The target is a bacterial cysteine-rich domain-containing protein.

Target sequence: MKTKTKRVFIPGCSLSSYSPELVGKVIDYLQNKLPGTGAILKCCGKPTKALGQYDEFKKRYAGLQEEIDALGADEIIVACQSCYLTMSASSPDQKVISLWELMPKIGMPEGTVGKAKDSDITFGVHDSCSTRDREDIHAGIRWIIDQLGYNTEEPPHTKENTRCCGFGGMVVPANPDLAQQIMEKRTAEFETDYLVTYCAACRASMIKGGKKAVHILNLIFGDVWTTESDFPGLEGSVASWVNRYKTKKKIQEVLS

Starting nanobody (both chains numbered sequentially): EVQLQESGGGLVQAGGSLRLSCAASGRTFSLAIMGWFRQAPGKEREFVAEIYLATGLTYYADSVKGRFTISRDNAKNTVYLQMNSLKPEDTAVYYCAARSYFSSRYDYWGQGTQVTVSS

Co-folded model of the target and the binder:
């Protein structure tokens, strides 16, 4: 029998593939700020749905919904806007909130305010196109970066006017050259070489577009980033699979 | 349940100041945001200001920016609305409201306090 918890964090498969360590740090943070917060490692199924495989999507989502129901969870925290949209539509009995609108409400992790006040980096902020109608997320992201103390650059197309990173839809598999052109067009909007994203897929796209991109969770947790920092590249397919396994183990350890 | 009690309303001349208070009581541990709304006779209730209790982050309606300040005292479970440079169009019943982290709307409301700004 699983322990009941009214609130769960669902990191999604993209973040889980990127960094099991960041998922664990988010869980610790949420358990500190909102005691009793659990976690579920399951994909919301957005990539399957986007490919038109609706029967397979329904099967995957049913498994996720069963875990939510088994925990008795009423409240779901997500880090990805694609997961937000998918779960809000598919789990109408649960209240879904983005981590990026939540953090201004509950506060920064201990010891992080002002930690980057002396950093020499200016981060360009790339807003995911799935957030165009979410002024609260745009404000939340900028509040977080400001609380950390990093300098930022806004591109010409920002917030509600943001441009696509080149990952979405069928563009990557259907026309890889067009996807690459879109990625490069987006990254060319920034003067700085350093970008911050809040979607792991957008991070990957900005790197493919020729910039040094990190996830905002990398800014929040860990050492202060400077122009001397060693910026990570893209993960391979094997590493992504291993990271999903490590994330599952991390969630089991935190929840035990 | 959560109960909200406003105080500090009254009559004031245009250009004057007034401070409203809202004390929260009951099961307040889940409250994340408190705010103020107002309703003039024959008009719809409108947003005035809100404050995030944990971080102190504030938001204001355009009509009151620069004149009103919302603040909180978490030890007293109380929020305040300092209203300066008052205008006759600020005349309304002012309602305190509160919501949890996950609510998209204000679920708890006070009874309201009358503010009248004479010209």
């Amino acid at each position: 029998m699983k322990t009941k918890t009214k609130r769960v964090f669902i990191p999604g498969c993209s973040l889980s593939s990127y960094s099991p360590e960041l998922v664990g740090k988010v869980i610790d943070y949420l358990q500190n700020k909102l005691p009793g917060t659990g976690a579920i490692l399951k994909c919301c199924g957005k990539p399957t749905k986007a490919l038109g495989q609706y029967d397979e999507f329904k099967k995957r989502y049913a498994g996720l919904q069963e875990e939510i129901d088994a925990l008795g969870a009423d409240e779901i925290i997500v880090a990805c806007q694609s997961c937000y949209l998918t779960m809000s539509a598919s789990s109408p009995d649960q209240k879904v909130i983005s981590l990026w609108e939540l953090m201004p409400k509950i506060g920064m992790p201990e010891g992080t305010v002002g930690k980057a006040k002396d950093s020499d980096i200016t981060f360009g902020v790339h807003d995911s196109c799935s957030t165009r109608d979410r002024e609260d997320i745009h404000a939340g992201i900028r509040w977080i970066i400001d609380q950390l103390g990093y300098n930022t650059e806004e591109p010409p197309h920002t917030k509600e006017n943001t441009r696509c990173c080149g990952f979405g839809g069928m563009v990557v598999p259907a026309n890889p050259d067009l996807a690459q052109q879109i990625m490069e067009k987006r990254t060319a909007e920034f003067e700085t070489d350093y970008l911050v994203t809040y979607c792991a897929a957008c991070r990957a796209s900005m790197i493919k577009g020729g910039k040094k991109a990190v996830h905002i969770l990398n800014l929040i947790f860990g050492d202060v980033w400077t122009t001397e920092s060693d910026f990570p590249g893209l993960e391979g397919s094997v590493a992504s699979w291993v990271n999903r396994y490590k994330t599952k183990k991390k969630i089991q350890e935190v929840l035990s | 349940e959560v109960q909200l009690q406003e105080s500090g309303g009254g009559l004031v001349q245009a250009g004057g100041s007034l401070r409203l208070s809202c004390a929260a009581s009951g099961r307040t541990f889940s409250l994340a945001i408190m705010g103020w709304f107002r309703q003039a006779p024959g008009k719809e209730r409108e947003f005035v200001a809100e404050i995030y209790l944990a971080t102190g982050l504030t938001y204001y309606a355009d009509s009151v920016k620069g004149r009103f300040t919302i603040s909180r005292d978490n030890a007293k479970n109380t929020v305040y609305l300092q209203m300066n440079s008052l205008k006759p169009e600020d005349t309304a019943v002012y309602y305190c409201a509160a919501r949890s982290y996950f609510s998209s709307r204000y679920d708890y409301w006070g009874q309201g306090t009358q503010v009248t700004v004479s010209s």

All structures and binding outcomes here are computed predictions, with no experimental measurements behind them.

## Step 1

Problem: Does Tyr52→Arg, in the binder's CDR2, compromise recognition of the target?

Solution: Yes, predicted recognition suffers badly. In the reference (the best design so far), Tyr52 rests against target Pro104 and Lys105, while the variant finds no reliable placement. Arginine probably fits poorly because it trades a flat ring for positive charge beside a lysine.

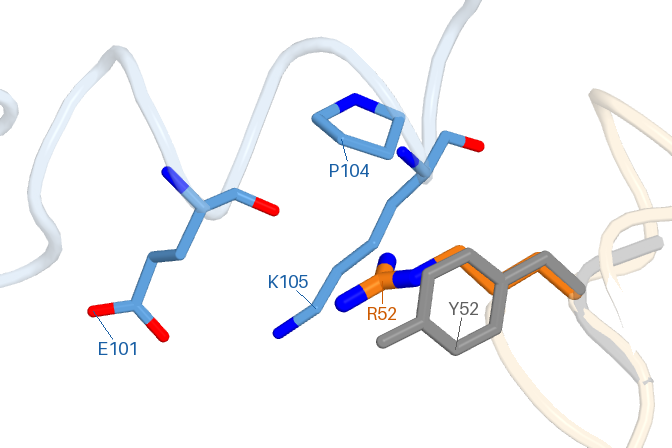
Tyr52→Arg overlaid on the reference pose, with the old side chain gray, the new one orange, and target Glu101, Pro104 and Lys105 blue. Dashes in these pictures mark polar contacts in a single prediction; the discussion ignores those that don't recur across predictions.

## Step 2

Problem: Were the binder to carry Tyr52→Asp, Thr55→Ile, Tyr101→Met and Phe102→Ser, how would it fare?

Solution: Likely far worse than the reference, with no dependable pose. Thr55 normally hydrogen-bonds to the backbone of target Pro104 and touches Trp143. In CDR3, Tyr101 meets target Leu34, Lys105 and Ile106, while Phe102 lies against Arg7, Glu75, Ile77, Lys95 and Ile97. Removing three aromatic rings plausibly costs much packing, but no single replacement can be blamed.

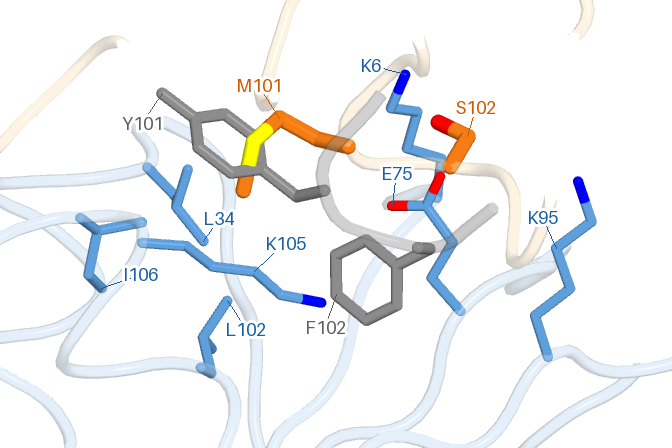
Tyr101→Met and Phe102→Ser overlaid on the reference pose, near target Leu34, Glu75, Lys95 and Lys105.

## Step 3

Problem: Is binding better after Ala32→Gly in CDR1, or not?

Solution: Better, yes, by prediction, and this becomes the reference. Neither residue holds a steady target contact, but binder Leu57 gains target Pro104, and binder Phe102 gains target Leu34 and Leu102. Glycine's flexibility may let the neighbouring loops settle more closely.

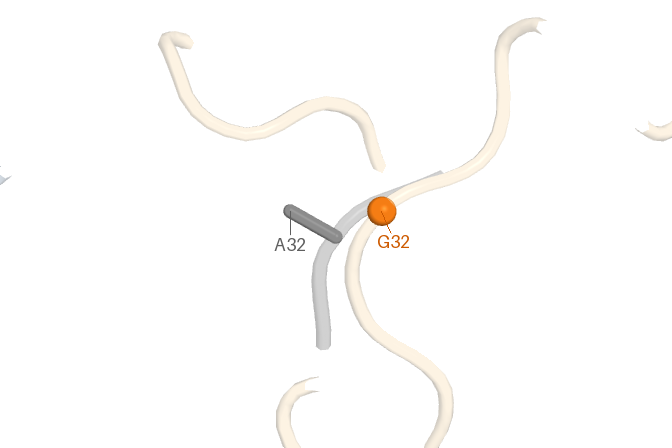
Ala32→Gly, with no target residue close enough to draw.

## Step 4

Problem: What's the verdict on Thr55→Val with Ser100→Leu?

Solution: Unfavourable, with much weaker predicted binding and an uncertain pose. Valine resembles threonine in shape but lacks the hydroxyl that bonds to target Pro104. Leucine adds bulk in CDR3, where Ser100 has no lasting target contact. These contacts alone don't explain so large a loss.

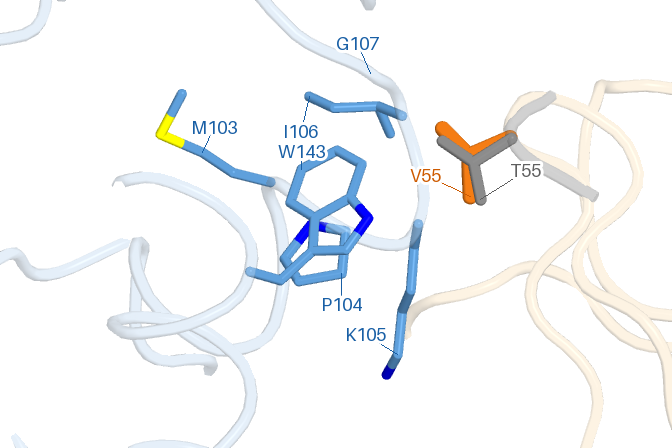
Thr55→Val overlaid on the reference pose, near target Pro104 and Trp143.

## Step 5

Problem: Suppose someone swapped in Ile33→Val, Leu57→Ile, Phe102→Arg and Ser104→Met. Would that be an upgrade?

Solution: No, a steep predicted downgrade, with no settled pose. In the reference, Ile33 touches target Lys105, Leu57 touches Pro104 and Trp143, and Ser104 only grazes Lys95. Arginine at binder position 102 is a suspect, bringing charge to a greasy patch beside target Arg7, though its effect isn't isolated.

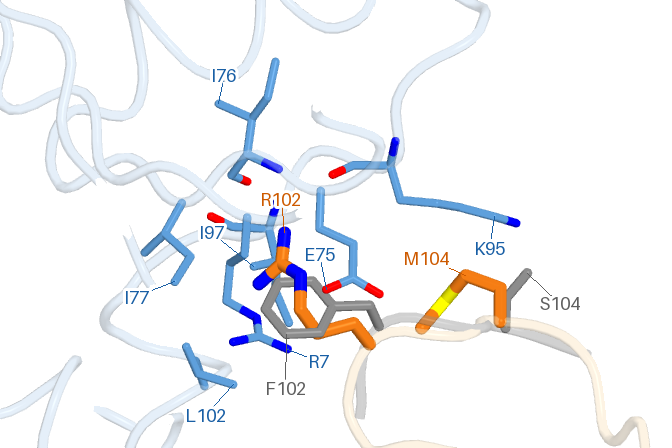
Phe102→Arg and Ser104→Met overlaid on the reference pose, near target Arg7, Ile77, Lys95 and Ile97.

## Step 6

Problem: Do Ile33→Leu, Tyr52→Trp, Tyr101→Asn and Ser104→Asn compromise recognition?

Solution: Yes, severely, according to the prediction, and no trustworthy pose emerges. Binder Ile33, Tyr52 and Tyr101 all contact target Lys105 in the reference. Reshaping them together may spoil the fit around that lysine, with tryptophan adding bulk and asparagine removing nonpolar surface.

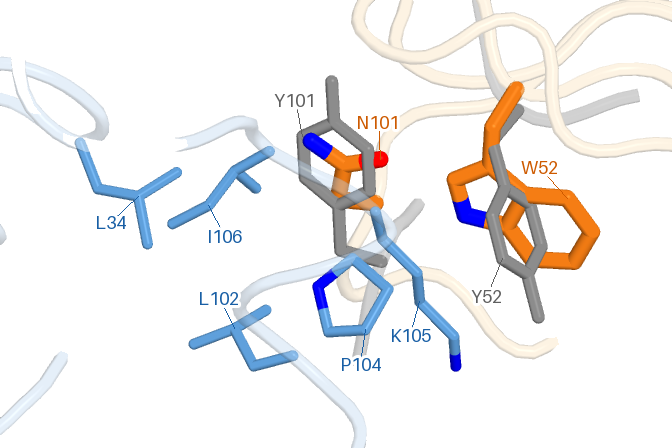
Tyr101→Asn and Tyr52→Trp, near target Leu34, Pro104, Lys105 and Ile106.

## Step 7

Problem: Were the binder to carry Phe29→Asp in CDR1, how would it fare?

Solution: Likely on par with the reference, which stays. Neither side chain engages the target steadily, which may explain the tolerance. The backbone hydrogen bond from binder Tyr101 to target Lys105 disappears without evident cost.

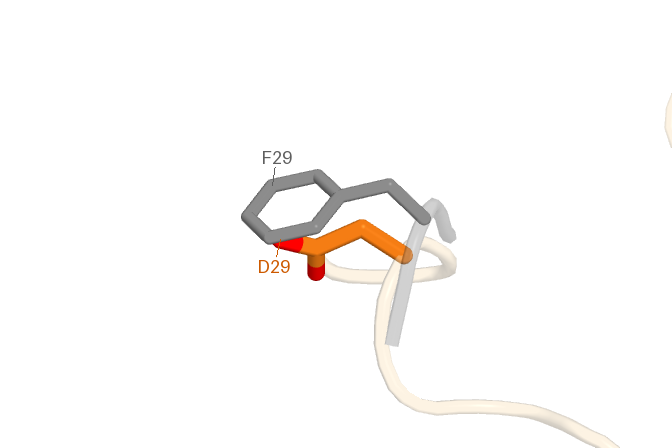
Phe29→Asp, with no target residue within drawing range.

## Step 8

Problem: Is binding better after Ala54→Lys and Tyr101→Ile, or not?

Solution: Better in the model, and both replacements carry forward. Lys54 touches target Ile106, as alanine did. Ile101 keeps the packing and backbone hydrogen bond with target Lys105, but exchanges Leu34 and Ile106 for Leu102. Binder Leu57 loses target Pro104. A compact nonpolar side chain may suit position 101, although the pair shares the credit.

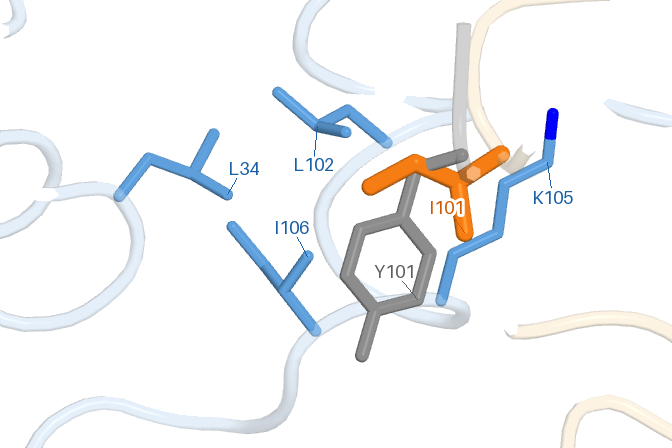
Tyr101→Ile, near target Leu34, Leu102, Lys105 and Ile106.

## Step 9

Problem: What's the verdict on Phe102→His?

Solution: Strongly unfavourable for predicted binding, leaving no convincing pose. Binder Phe102 packs against target Leu34, Ile77, Ile97 and Leu102, along with Arg7 and Glu75. Histidine is smaller and more polar, so this lone replacement suggests the patch needs a hydrophobic ring.

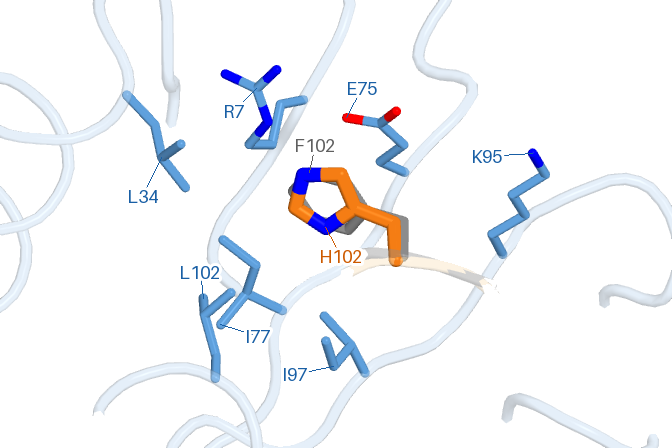
Phe102→His overlaid on the reference pose, near target Leu34, Ile77, Ile97 and Leu102.

## Step 10

Problem: Suppose someone swapped in Tyr52→Ala. Would that be an upgrade?

Solution: No, a large computed downgrade. Alanine still touches target Lys105 but loses Pro104. Binder Thr55 and Leu57 pick up Lys105 and Pro104 respectively, while Ile101 loses target Leu102 and its backbone bond to Lys105. The tyrosine ring seems to brace the interface beyond its own contacts.

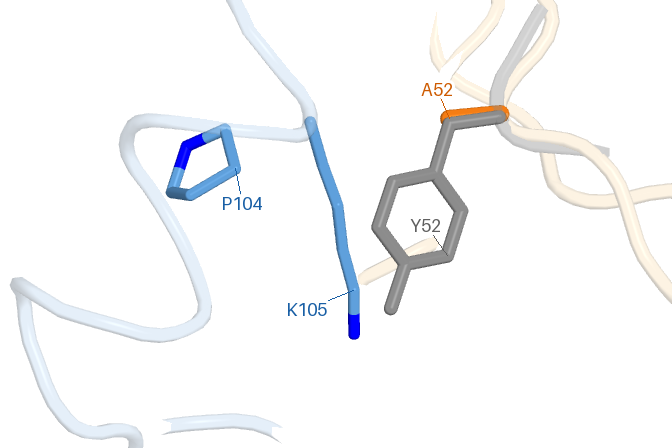
Tyr52→Ala, beside target Pro104 and Lys105.

## Step 11

Problem: Do Tyr52→Asp, Thr55→Gly, Ile101→Tyr and Phe102→Thr compromise recognition?

Solution: Yes, predicted recognition falls sharply, and the placement is unreliable. Binder position 101 returns to its starting residue, while glycine removes the side chain touching target Pro104 and Trp143. Losing the rings at binder positions 52 and 102 is the likeliest cause, since each has proved sensitive alone.

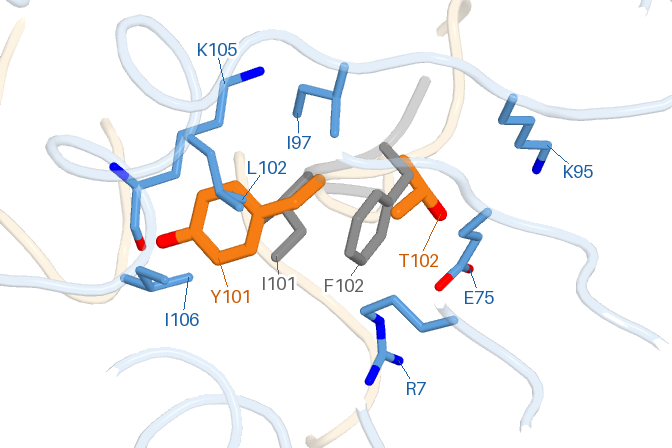
Phe102→Thr and Ile101→Tyr overlaid on the reference pose, near target Arg7, Ile97, Leu102 and Lys105.

## Step 12

Problem: Were the binder to carry Ile101→Glu, how would it fare?

Solution: Likely worse than the reference. Glutamate retains the backbone bond and packing with target Lys105, and trades Leu102 for Ile106. Despite the nearby lysine, no salt bridge appears, so the charge may be an uncompensated burden in these nonpolar surroundings.

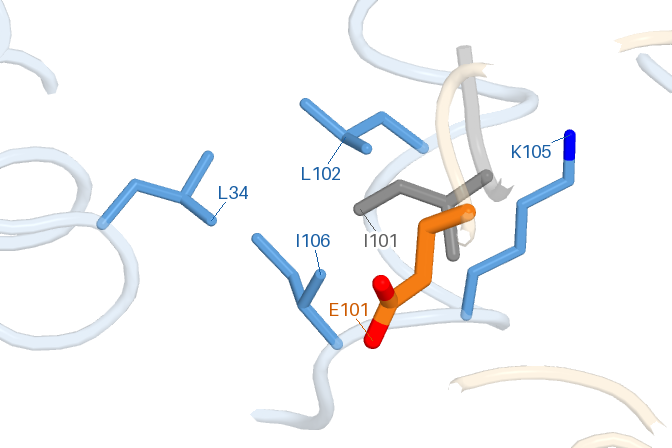
Ile101→Glu, near target Leu34, Leu102, Lys105 and Ile106.

## Step 13

Problem: Is binding better after Leu31→Ile, Thr55→Val, Arg99→Ile and Ser100→Leu, or not?

Solution: Better, as modelled, and all four enter the reference. Replacing Arg99 removes a positive charge close to target Lys105, which isoleucine merely brushes. The backbones of binder Leu100 and Ser103 now hydrogen-bond to that lysine, Lys54 packs against it, and binder Ser104 bonds to target Glu101.

Val55 still touches target Pro104 and Trp143 without threonine's hydrogen bond. Binder Ile101 loses its packing but keeps its backbone bond, and position 31 remains without steady contact. Relief of charge repulsion is a plausible but unisolated cause. Thr55→Val and Ser100→Leu did badly in step 4, so their effect appears to depend on context.

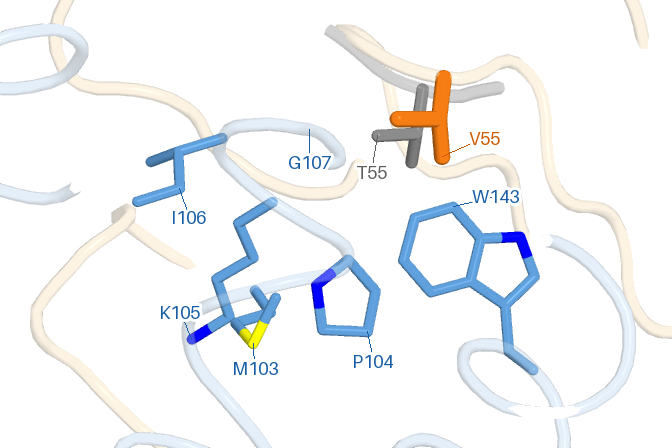
Thr55→Val, near target Pro104, Lys105 and Trp143.

## Step 14

Problem: What's the verdict on Ile101→Leu?

Solution: Neutral. Predicted binding is about the same, so isoleucine stays. Leucine preserves the backbone bond to target Lys105 and adds packing against it, suggesting that either nonpolar shape serves here.

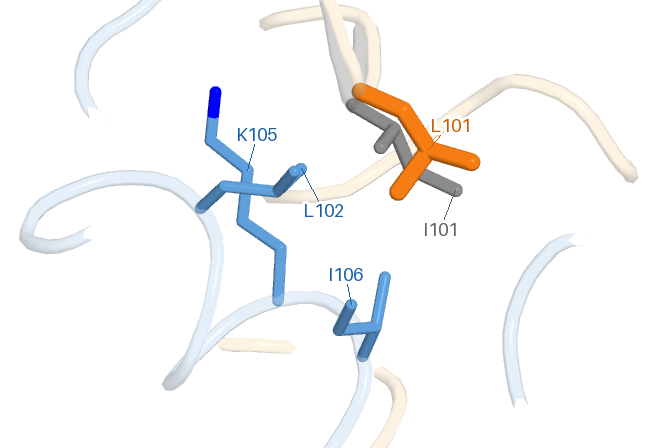
Ile101→Leu, near target Leu102, Lys105 and Ile106.

## Step 15

Problem: Suppose someone swapped in Tyr52→Phe and Ser103→Arg. Would that be an upgrade?

Solution: No, a major predicted downgrade, and the binder shifts position. Binder residue 52 loses target Pro104 and Lys105, residue 103 loses its backbone bond to Lys105, and neither finds a steady new partner. The missing hydroxyl, the added positive charge or both could be responsible.

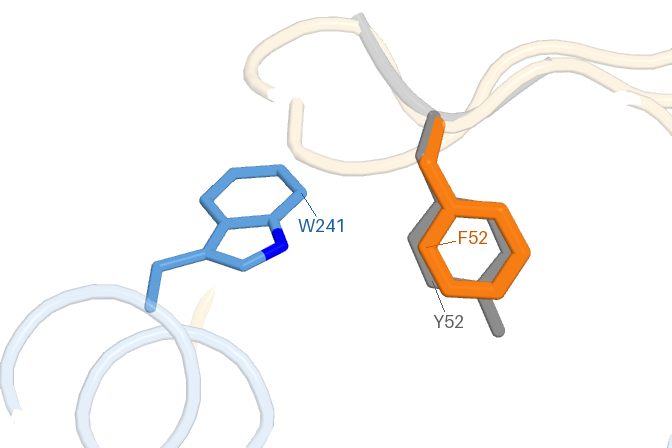
Tyr52→Phe, with the old binder laid onto the new pose and target Trp241 drawn.

## What the target wants

The best design comes from step 13, with a confidently modelled interface and far better predicted binding than the start. It carries Leu31→Ile, Ala32→Gly, Ala54→Lys, Thr55→Val, Arg99→Ile, Ser100→Leu and Tyr101→Ile.

Final sequence: EVQLQESGGGLVQAGGSLRLSCAASGRTFSIGIMGWFRQAPGKEREFVAEIYLKVGLTYYADSVKGRFTISRDNAKNTVYLQMNSLKPEDTAVYYCAAILIFSSRYDYWGQGTQVTVSS

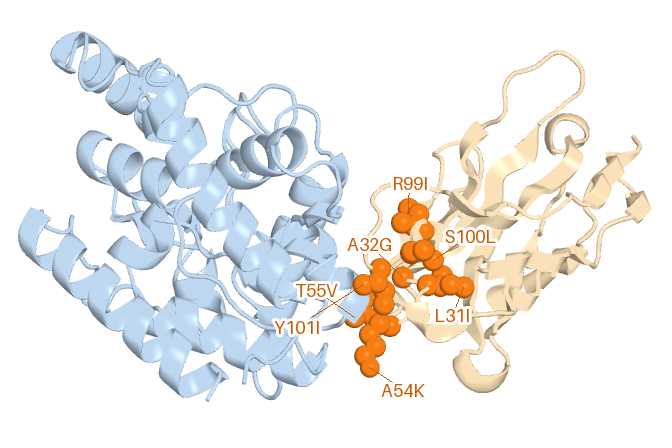
The final complex, with the target pale blue, the binder pale orange and side chains that differ from the start as orange spheres.

The predictions favor a binder built around target Lys105, with Ile33, Tyr52 and Lys54 packing against it and the backbone at positions 100, 101 and 103 hydrogen-bonding to it. Binder Ser104 adds a bond to target Glu101. Two aromatic anchors appear central: Tyr52 against target Pro104 and Lys105, and Phe102 on the patch formed by target Leu34, Ile77, Ile97 and Leu102.

They also favor nonpolar Val55 and Leu57 against target Trp143, isoleucine or leucine at binder position 101, glycine at 32 and, more tentatively, an uncharged residue at 99. They argue against replacing either aromatic anchor, putting an acid at binder position 101, or placing arginine close to target Lys105.